# Designing a Minibinder for SecB

The target is the preprotein translocase subunit SecB from Bacteroidota, possibly one domain of it.

Target sequence: MSDSTKIEEINIPFQIKNIEILEVNLAFPGHMIKENNTFHYNINLQHRINQKNKLIFIDTSIEILHQDKKTKLGFIKATCVYFVETLLDYKSDIEEKLIDLPQAFLNTLNSISISTTRGLMFSNFRGTFLHNAVLPIIDPQAFTAEK

Starting binder sequence: RRAEAVAEFELEAGGTTDAVLRLRLGDRTIEVRQRFTLDSPGATARVRVRAVYDEDLGFIYIDIDISISIN

Predicted starting complex, target first:
């Protein structure tokens, strides 16, 4: 096996403690929208860590735009909360209060958060003029250098 | 008291891109590694990853922006 694109799996136990929708907005543009699913999407992820409670929060937002790439049609933001029992084992030797988690692990949480928010977007916009909007698959994956 | 790194790149359908962000903190460098794959036919994407160390919070803040166009 010489697959250099192999996803590196990090065996750090975690639990999804909570999922919450923070914001949902719909902005009807006042004119007909093409029925061919020609939308643009802006995704944002932001990480927050609560060291005391061993929690990682990933806030994911999806903005749905008209094909003009400017007209905002819809927006959803959700928080995924992950409990990582071993979080404090990853304190950095660079800065005594810094938590330095393996990137493969963080990419796994990003992927779960994007997929979760994709599903929430689909569910919340059913029965609206955005019923055909489905977030394309884009996966943040762990990268292991071929070394 | 604050370090920041940014990487920007584009993906075509079926494409994969690797990025490494390096935050300088004193004499040390912290690496944030990201790989993105766009699997959806007819799609393109632009990705911007921003990593910020904030001394007051004692952690790395990661901000990922992904713009996806369906053609």
């Amino acid at each position: 096996m010489s697959d250099s694109t192999k996803i590196e799996e990090i065996n750090i136990p975690f639990q999804i403690k909570n999922i919450e929708i923070l914001e949902v907005n719909l902005a009807f543009p006042g004119h007909m929208i093409k029925e061919n699913n020609t939308f643009h999407y802006n995704i944002n992820l932001q990480h927050r860590i609560n060291q005391k409670n061993k929690l990682i929060f990933i806030d994911t937002s999806i903005e749905i735009l008209h094909q003009d790439k400017k007209t905002k049609l819809g927006f959803i933001k959700a928080t995924c909360v992950y409990f990582v029992e071993t979080l404090l084992d990853y304190k950095s030797d660079i800065e005594e209060k810094l938590i330095d988690l393996p990137q493969a692990f963080l990419n796994t949480l990003n992927s779960i958060s994007i997929s979760t928010t994709r599903g929430l977007m689909f569910s919340n916009f059913r029965g609206t003029f955005l019923h055909n909007a489905v977030l394309p698959i884009i996966d943040p994956q762990a990268f292991t250098a071929e070394k | 008291r604050r370090a920041e790194a940014v990487a920007e790149f584009e993906l075509e359908a079926g494409g994969t891109t690797d990025a490494v962000l390096r935050l300088r903190l004193g004499d040390r460098t912290i690496e944030v590694r990201q790989r993105f794959t766009l699997d959806s036919p007819g799609a393109t994407a632009r990705v911007r990853v921003r990593a910020v160390y904030d001394e007051d919070l004692g952690f790395i803040y990661i901000d990922i922006d992904i713009s996806i166009s369906i053609n």

All structures and effects here are computed: each effect reflects how a structure prediction model scores the interface, and no experiment has confirmed any of them.

## Strand 2, strand 3 and the N44 contact

The first candidate carries two mutations, L25H/R33V. In the binder, L25 on strand 2 rests against the target's I94, while R33 on strand 3 lightly touches the target's Q103, N107 and F143. What happens when both change together?

Predicted binding is weaker, so the starting design remains the best design so far. The model places neither H25 nor V33 with confidence. A likely reason is that histidine is more polar than leucine and suits the greasy I94 less well, but the two mutations are not separated here, so neither can be blamed alone.

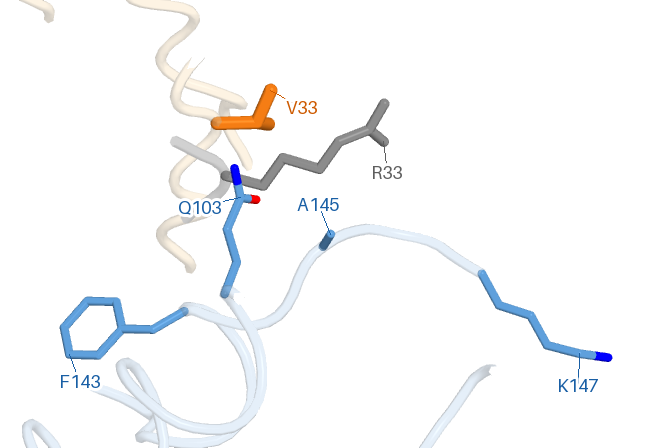
R33V, with the old side chain in gray, the new one in orange and the target's Q103, F143, A145 and K147 in blue. Here and below, any dashes link polar atoms that lie close in one sampled model; a bond that most other predictions lack is treated as absent in the text.

Next comes D65E, again on the starting design. D65 sits on strand 5, the binder's last strand, and hydrogen-bonds to the target's N44. Does the same charge on a longer side chain serve as well?

Predicted binding is about the same, and the mutation is not carried forward. E65 only grazes the target's I43 and N44, and the hydrogen bond is gone. The likely reading is that this one bond counts for little in the prediction.

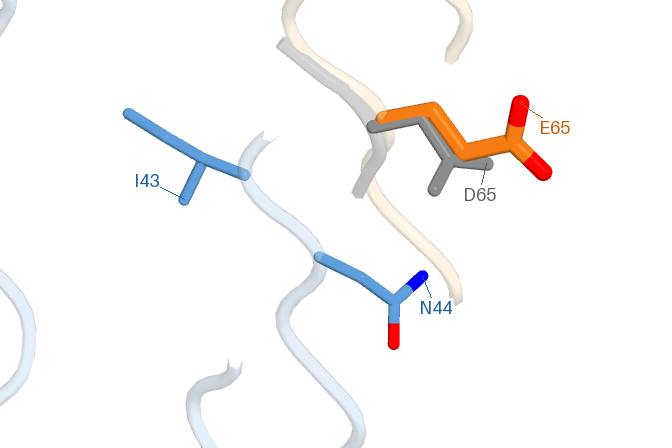
D65E beside the target's I43 and N44.

Now L25 changes alone, to valine: L25V. The old leucine lies against the target's I94. How much does a smaller greasy side chain cost?

There is no real change in predicted binding, and the best design so far stands. V25 has no lasting contact with the target, probably because it is shorter. The leucine's contact with I94 therefore seems dispensable in the model.

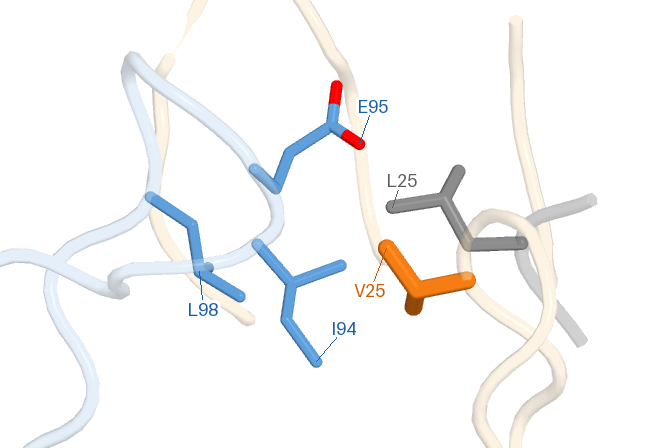
L25V beside the target's I94, E95 and L98.

## The loop at L98 and the middle of strand 3

I60 lies in the loop just before strand 5 and rests against the target's L98. The next candidate makes it methionine, I60M. Does a longer, more flexible greasy side chain do better?

It makes next to no difference: predicted binding holds level, and I60 stays. M60 touches L98 only lightly. Y61 gains contact with the target's H47, while I30 loses I94, D39 loses I137 and Y53 loses E95. Those losses might suggest a drop, yet none is predicted, so the contacts do not explain the result.

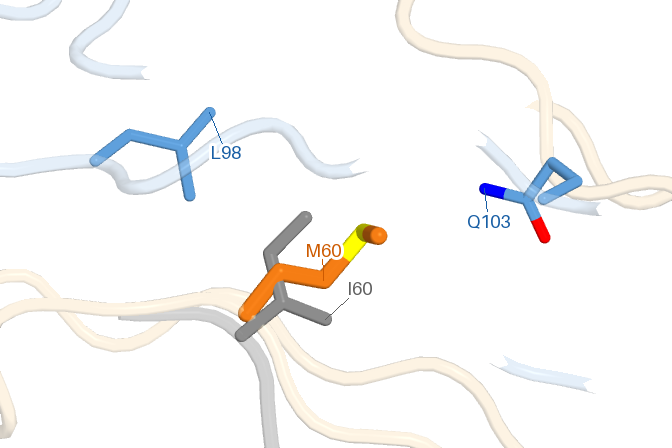
I60M beside the target's L98 and Q103.

The next candidate pairs R33K/R35E on strand 3. R33 lightly touches the target's Q103, N107 and F143. R35 pairs with the target's Q141 through a backbone hydrogen bond, and its side chain rests against Q141 and F143. One mutation keeps the positive charge and the other reverses it. What does the pair do?

Predicted binding is essentially unchanged, and neither mutation is kept. K33 grazes only Q103. E35 keeps both its backbone bond and its contact with Q141 but loses F143, and I62 loses its contact with H47. Q141 is uncharged, which may be why the charge at position 35 matters little, though two opposing effects could also cancel.

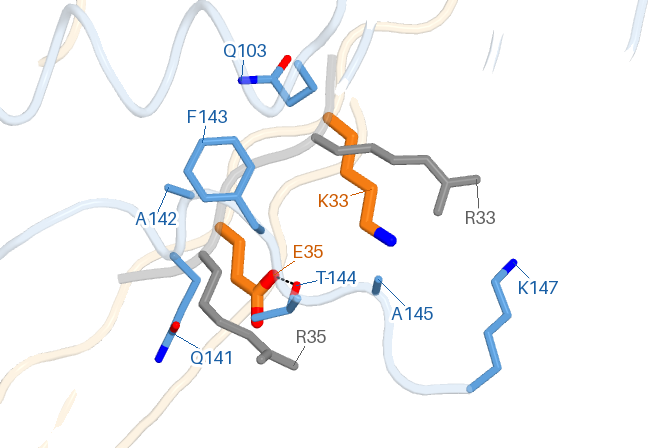
R33K and R35E near the target's Q103, Q141, A142, F143, T144, A145 and K147.

Another pair follows, Q34L/I60A. Q34, on strand 3, hydrogen-bonds to the target's N107, and I60 rests against L98. What follows when one side chain loses its polarity and the other most of its bulk?

The model expects weaker binding, and the best design so far keeps Q34 and I60. Neither new side chain is placed with confidence. Leucine cannot replace glutamine's hydrogen bond, and alanine offers L98 much less surface, so either could contribute. The pair does not show which matters more.

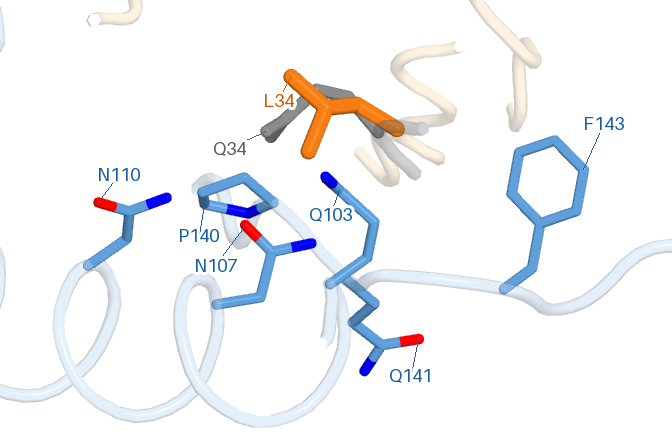
Q34L near the target's Q103, N107, N110, P140, Q141 and F143.

## Strand 5, the loop before it, and I94

S67, on strand 5, hydrogen-bonds to the target's N42. In the next candidate it becomes threonine, S67T, which adds a methyl group but keeps the hydroxyl. Is the extra bulk useful?

Predicted binding stays where it was, so serine remains. T67 makes the same hydrogen bond to N42. The shared hydroxyl probably explains why the two are interchangeable here.

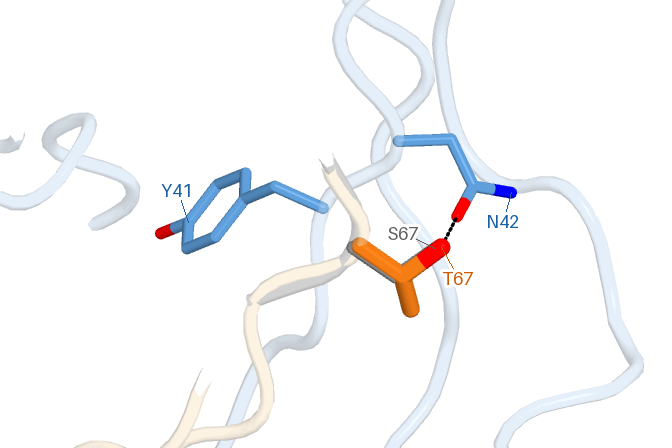
S67T beside the target's Y41 and N42.

F59 sits in the loop before strand 5, where it lightly touches the target's H47, I49 and L98. The next mutation, F59Y, adds a hydroxyl to the ring. What does that small addition do?

Predicted binding is much stronger, and F59Y is carried forward in the new best design so far. Y59 now lies firmly against the target's R48 and I49, and Q34 gains a hydrogen bond to Q103. Tyrosine is aromatic but more polar than phenylalanine, which may suit a spot shared by a charged residue and a greasy one.

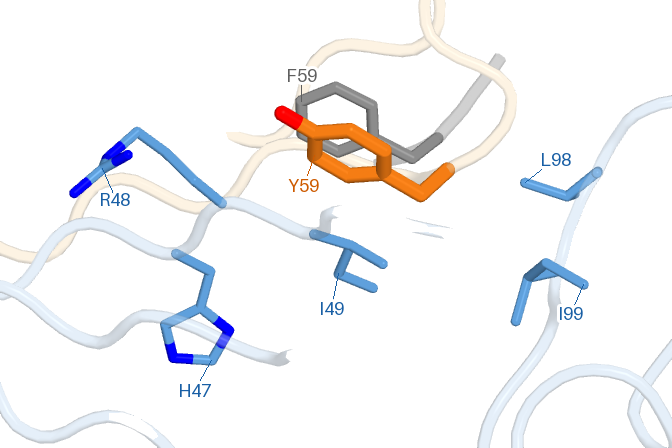
F59Y near the target's H47, R48, I49, L98 and I99.

With Y59 in place, the next candidate combines I30L/D65E. I30, on strand 3, rests against the target's I94 and L98, and D65 hydrogen-bonds to N44. What should one expect from two such conservative mutations?

Predicted binding is much weaker, and both are dropped. L30 keeps I94 but loses L98, and E65 again loses its hydrogen bond. I68 gains contact with Y41, while L25 loses E95 and R33 loses Q103. Since D65E alone changes little in the starting design, suspicion falls on I30L, perhaps because leucine's different shape fits less well. The lost contacts look modest for so large a drop.

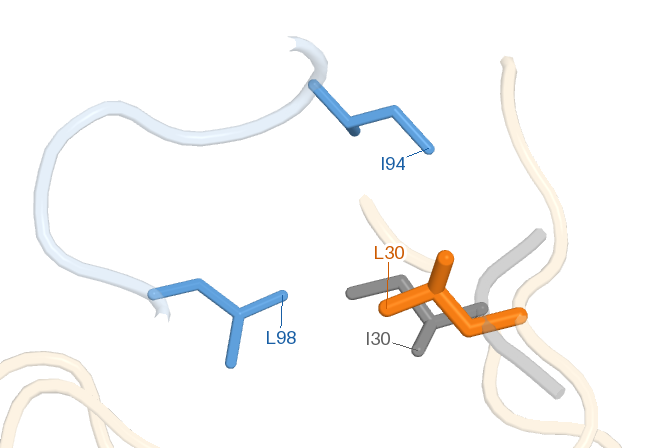
I30L beside the target's I94 and L98.

## Around P136, I138 and H40

The next candidate joins D39L/A43F. D39, in the loop after strand 3, rests against the target's I137 and pairs with it through a backbone hydrogen bond, and in the starting design it lies close to the target's D139, which carries the same charge. A43, on strand 4, has no lasting contact with the target. How does the pair fare?

Predicted binding is stronger, and both mutations join the best design so far. L39 keeps the backbone bond and the contact with I137, and F43 now reaches P136. Meanwhile Q34 loses its hydrogen bond to Q103, and R35 loses F143. Removing a negative charge near D139 and adding a large greasy ring at P136 are both plausible reasons, but the credit cannot be divided.

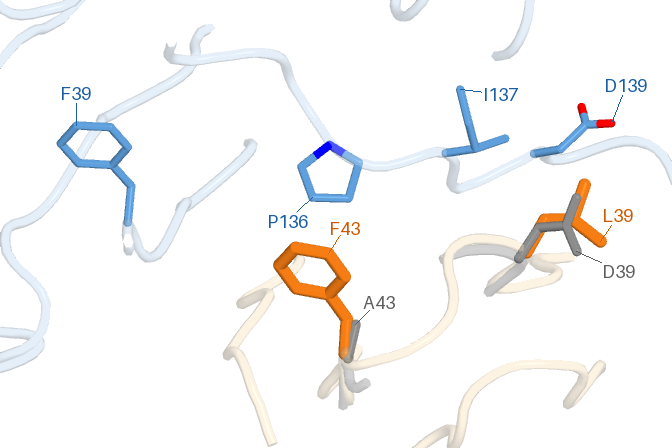
D39L and A43F near the target's F39, P136, I137 and D139.

I70 is near the end of strand 5, against the target's T38 and H40. Here it becomes methionine, I70M. Does a more flexible greasy side chain improve this end of the sheet?

Predicted binding barely moves, and I70 is retained. M70 still touches T38, its backbone hydrogen-bonds to H40, and R35 picks up contact with A142. Both side chains are greasy and similar in size, which probably makes the swap neutral.

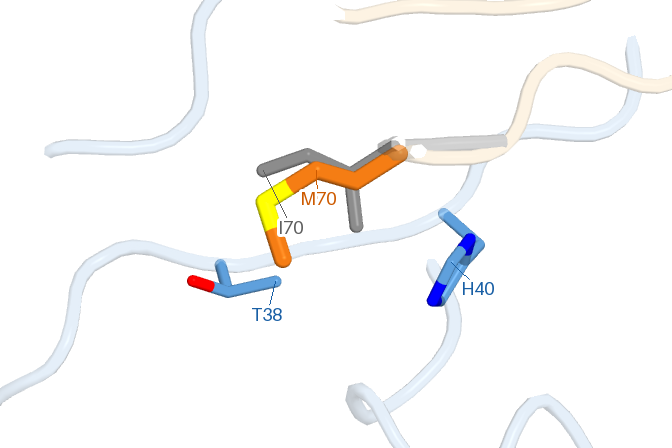
I70M beside the target's T38 and H40.

F36, on strand 3, lies against the target's I138 and P140. The next candidate replaces its ring with a flexible chain, F36M. Is the ring needed?

The model predicts stronger binding without it, and F36M is carried forward. M36 touches the same two residues, I138 and P140, while Q34 exchanges a hydrogen bond to N110 for one to N107. Methionine is still greasy, so it suits these neighbors, but the contacts do not explain why it does better than phenylalanine.

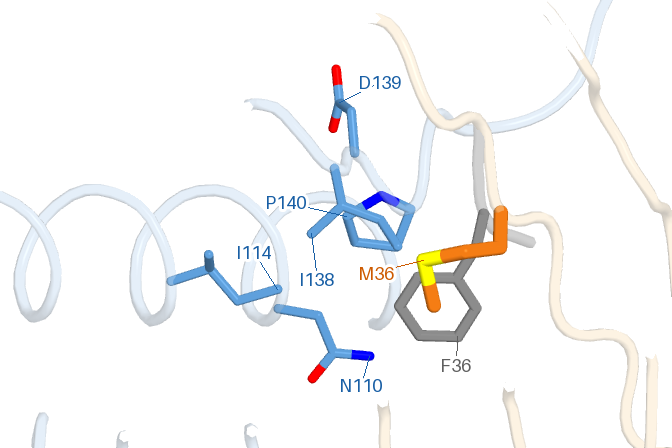
F36M near the target's N110, I114, I138, D139 and P140.

## The loop at I137, the first residue, and H47

Position 39 returns with L39I. L39 touches the target's I137 and shares a backbone hydrogen bond with it. Does it matter which of these two greasy residues sits here?

Apparently not: predicted binding is about equal, and leucine stays. I39 keeps both contacts, and S40 gains a backbone hydrogen bond with I137. The two side chains match in size and polarity, which probably accounts for the tie.

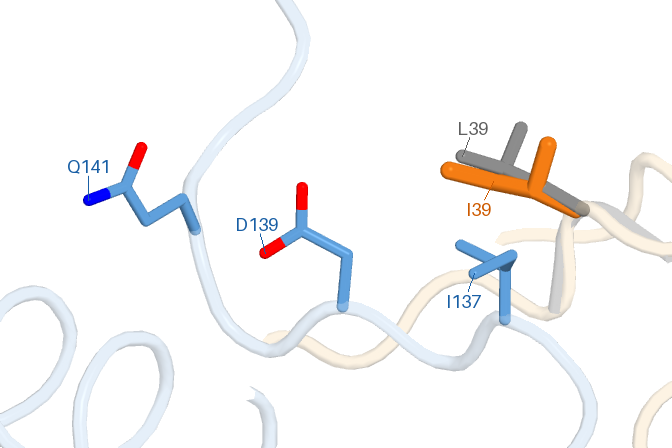
L39I near the target's I137, D139 and Q141.

One residue along the loop, S40 rests against the target's P136, and its side chain hydrogen-bonds to the backbone of I137. The next candidate has S40P. Can proline take over?

Predicted binding is much weaker, and S40 is kept. P40 touches I137 but no longer P136, its side chain makes no hydrogen bond, and I70 loses its backbone bond to H40. Proline has no hydroxyl to replace serine's, which is a likely part of the loss.

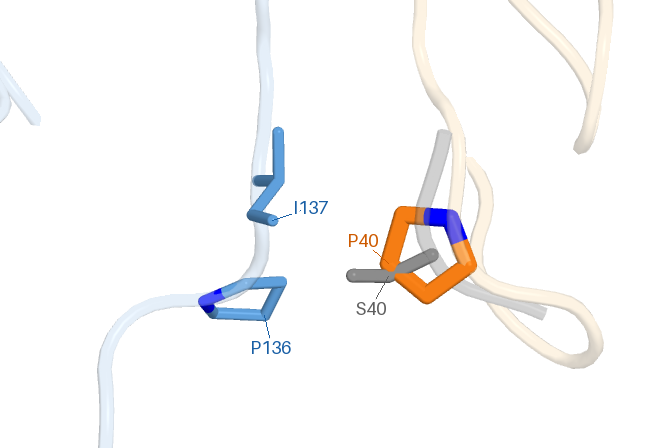
S40P beside the target's P136 and I137.

R1, the binder's first residue, forms a salt bridge with the target's E95. The mutation R1M removes the charge. How much does the salt bridge contribute?

Very little, it seems, for predicted binding is about the same, and R1 remains. M1 has no lasting contact with the target. A lone charge pair at the end of the chain may simply add little in the model.

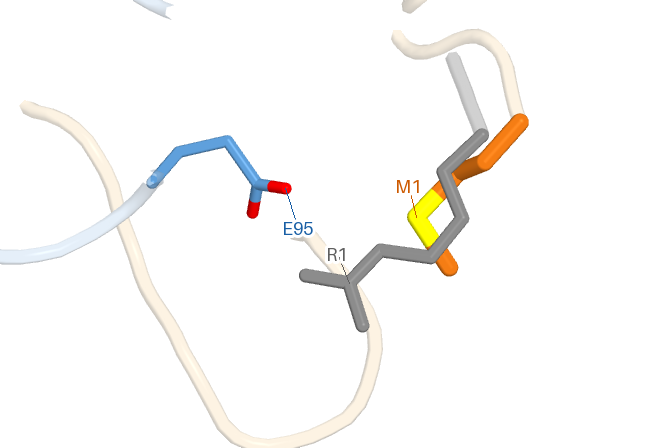
R1M beside the target's E95.

I62, on strand 5, touches the target's H47 and pairs with it through a backbone hydrogen bond. In I62V the side chain becomes slightly smaller. Is the lost bulk missed?

No clear difference is predicted, and isoleucine stays in the best design so far. V62 keeps the contact and the backbone bond. Valine is just as greasy and only a little smaller, which probably explains the match.

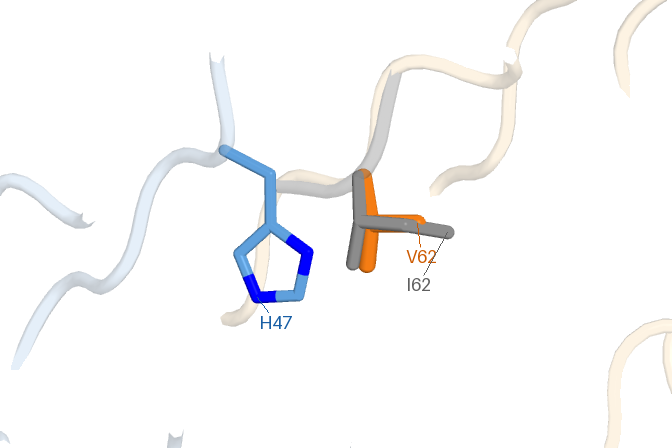
I62V beside the target's H47.

The overall best design therefore carries F59Y, D39L/A43F and F36M, and its predicted binding is much stronger than the starting design's.

Final binder sequence: RRAEAVAEFELEAGGTTDAVLRLRLGDRTIEVRQRMTLLSPGFTARVRVRAVYDEDLGYIYIDIDISISIN

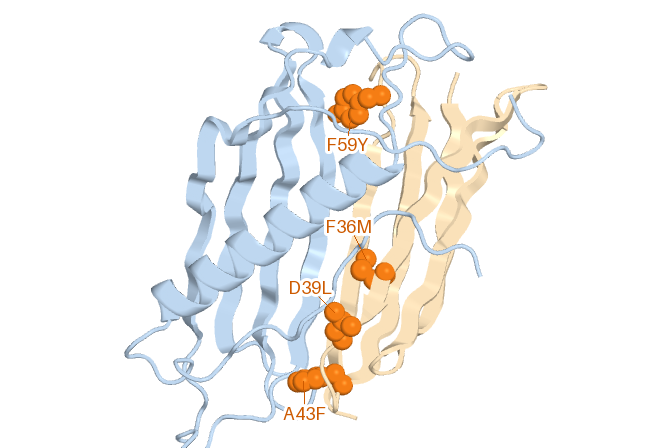
The whole final complex, with the target in pale blue, the binder in pale orange and the side chains that differ from the start as orange spheres.

## What this target wants from a binder

The predictions favor a binder whose strand 5 runs along the target's strand from H40 to H47. I62, I64, I66 and I68 pair with it through backbone hydrogen bonds and offer greasy side chains, while D63, D65, S67 and S69 offer polar ones to N44, N42 and H40. Most of these were never varied. Where they were, valine serves at 62, threonine at 67 and, in the starting design, glutamate at 65.

Position 59 favors tyrosine over phenylalanine, by a large margin, beside R48 and I49. Position 36 favors methionine over phenylalanine against I138 and P140. Near I137 and P136, a greasy residue at 39 (leucine or isoleucine) together with phenylalanine at 43 is favored, though how much each adds is unknown.

Serine at 40 is worth keeping, and proline there is best avoided. Isoleucine at 30 also looks worth keeping, although leucine was tried there only alongside D65E. Losing glutamine at 34 and bulk at 60 together is unfavorable, as is placing histidine at 25 with valine at 33; in neither pair is the culprit known. Valine at 25, methionine at 60 or 70, and the loss of R1's charge all appear tolerated, so these positions offer freedom more than gain.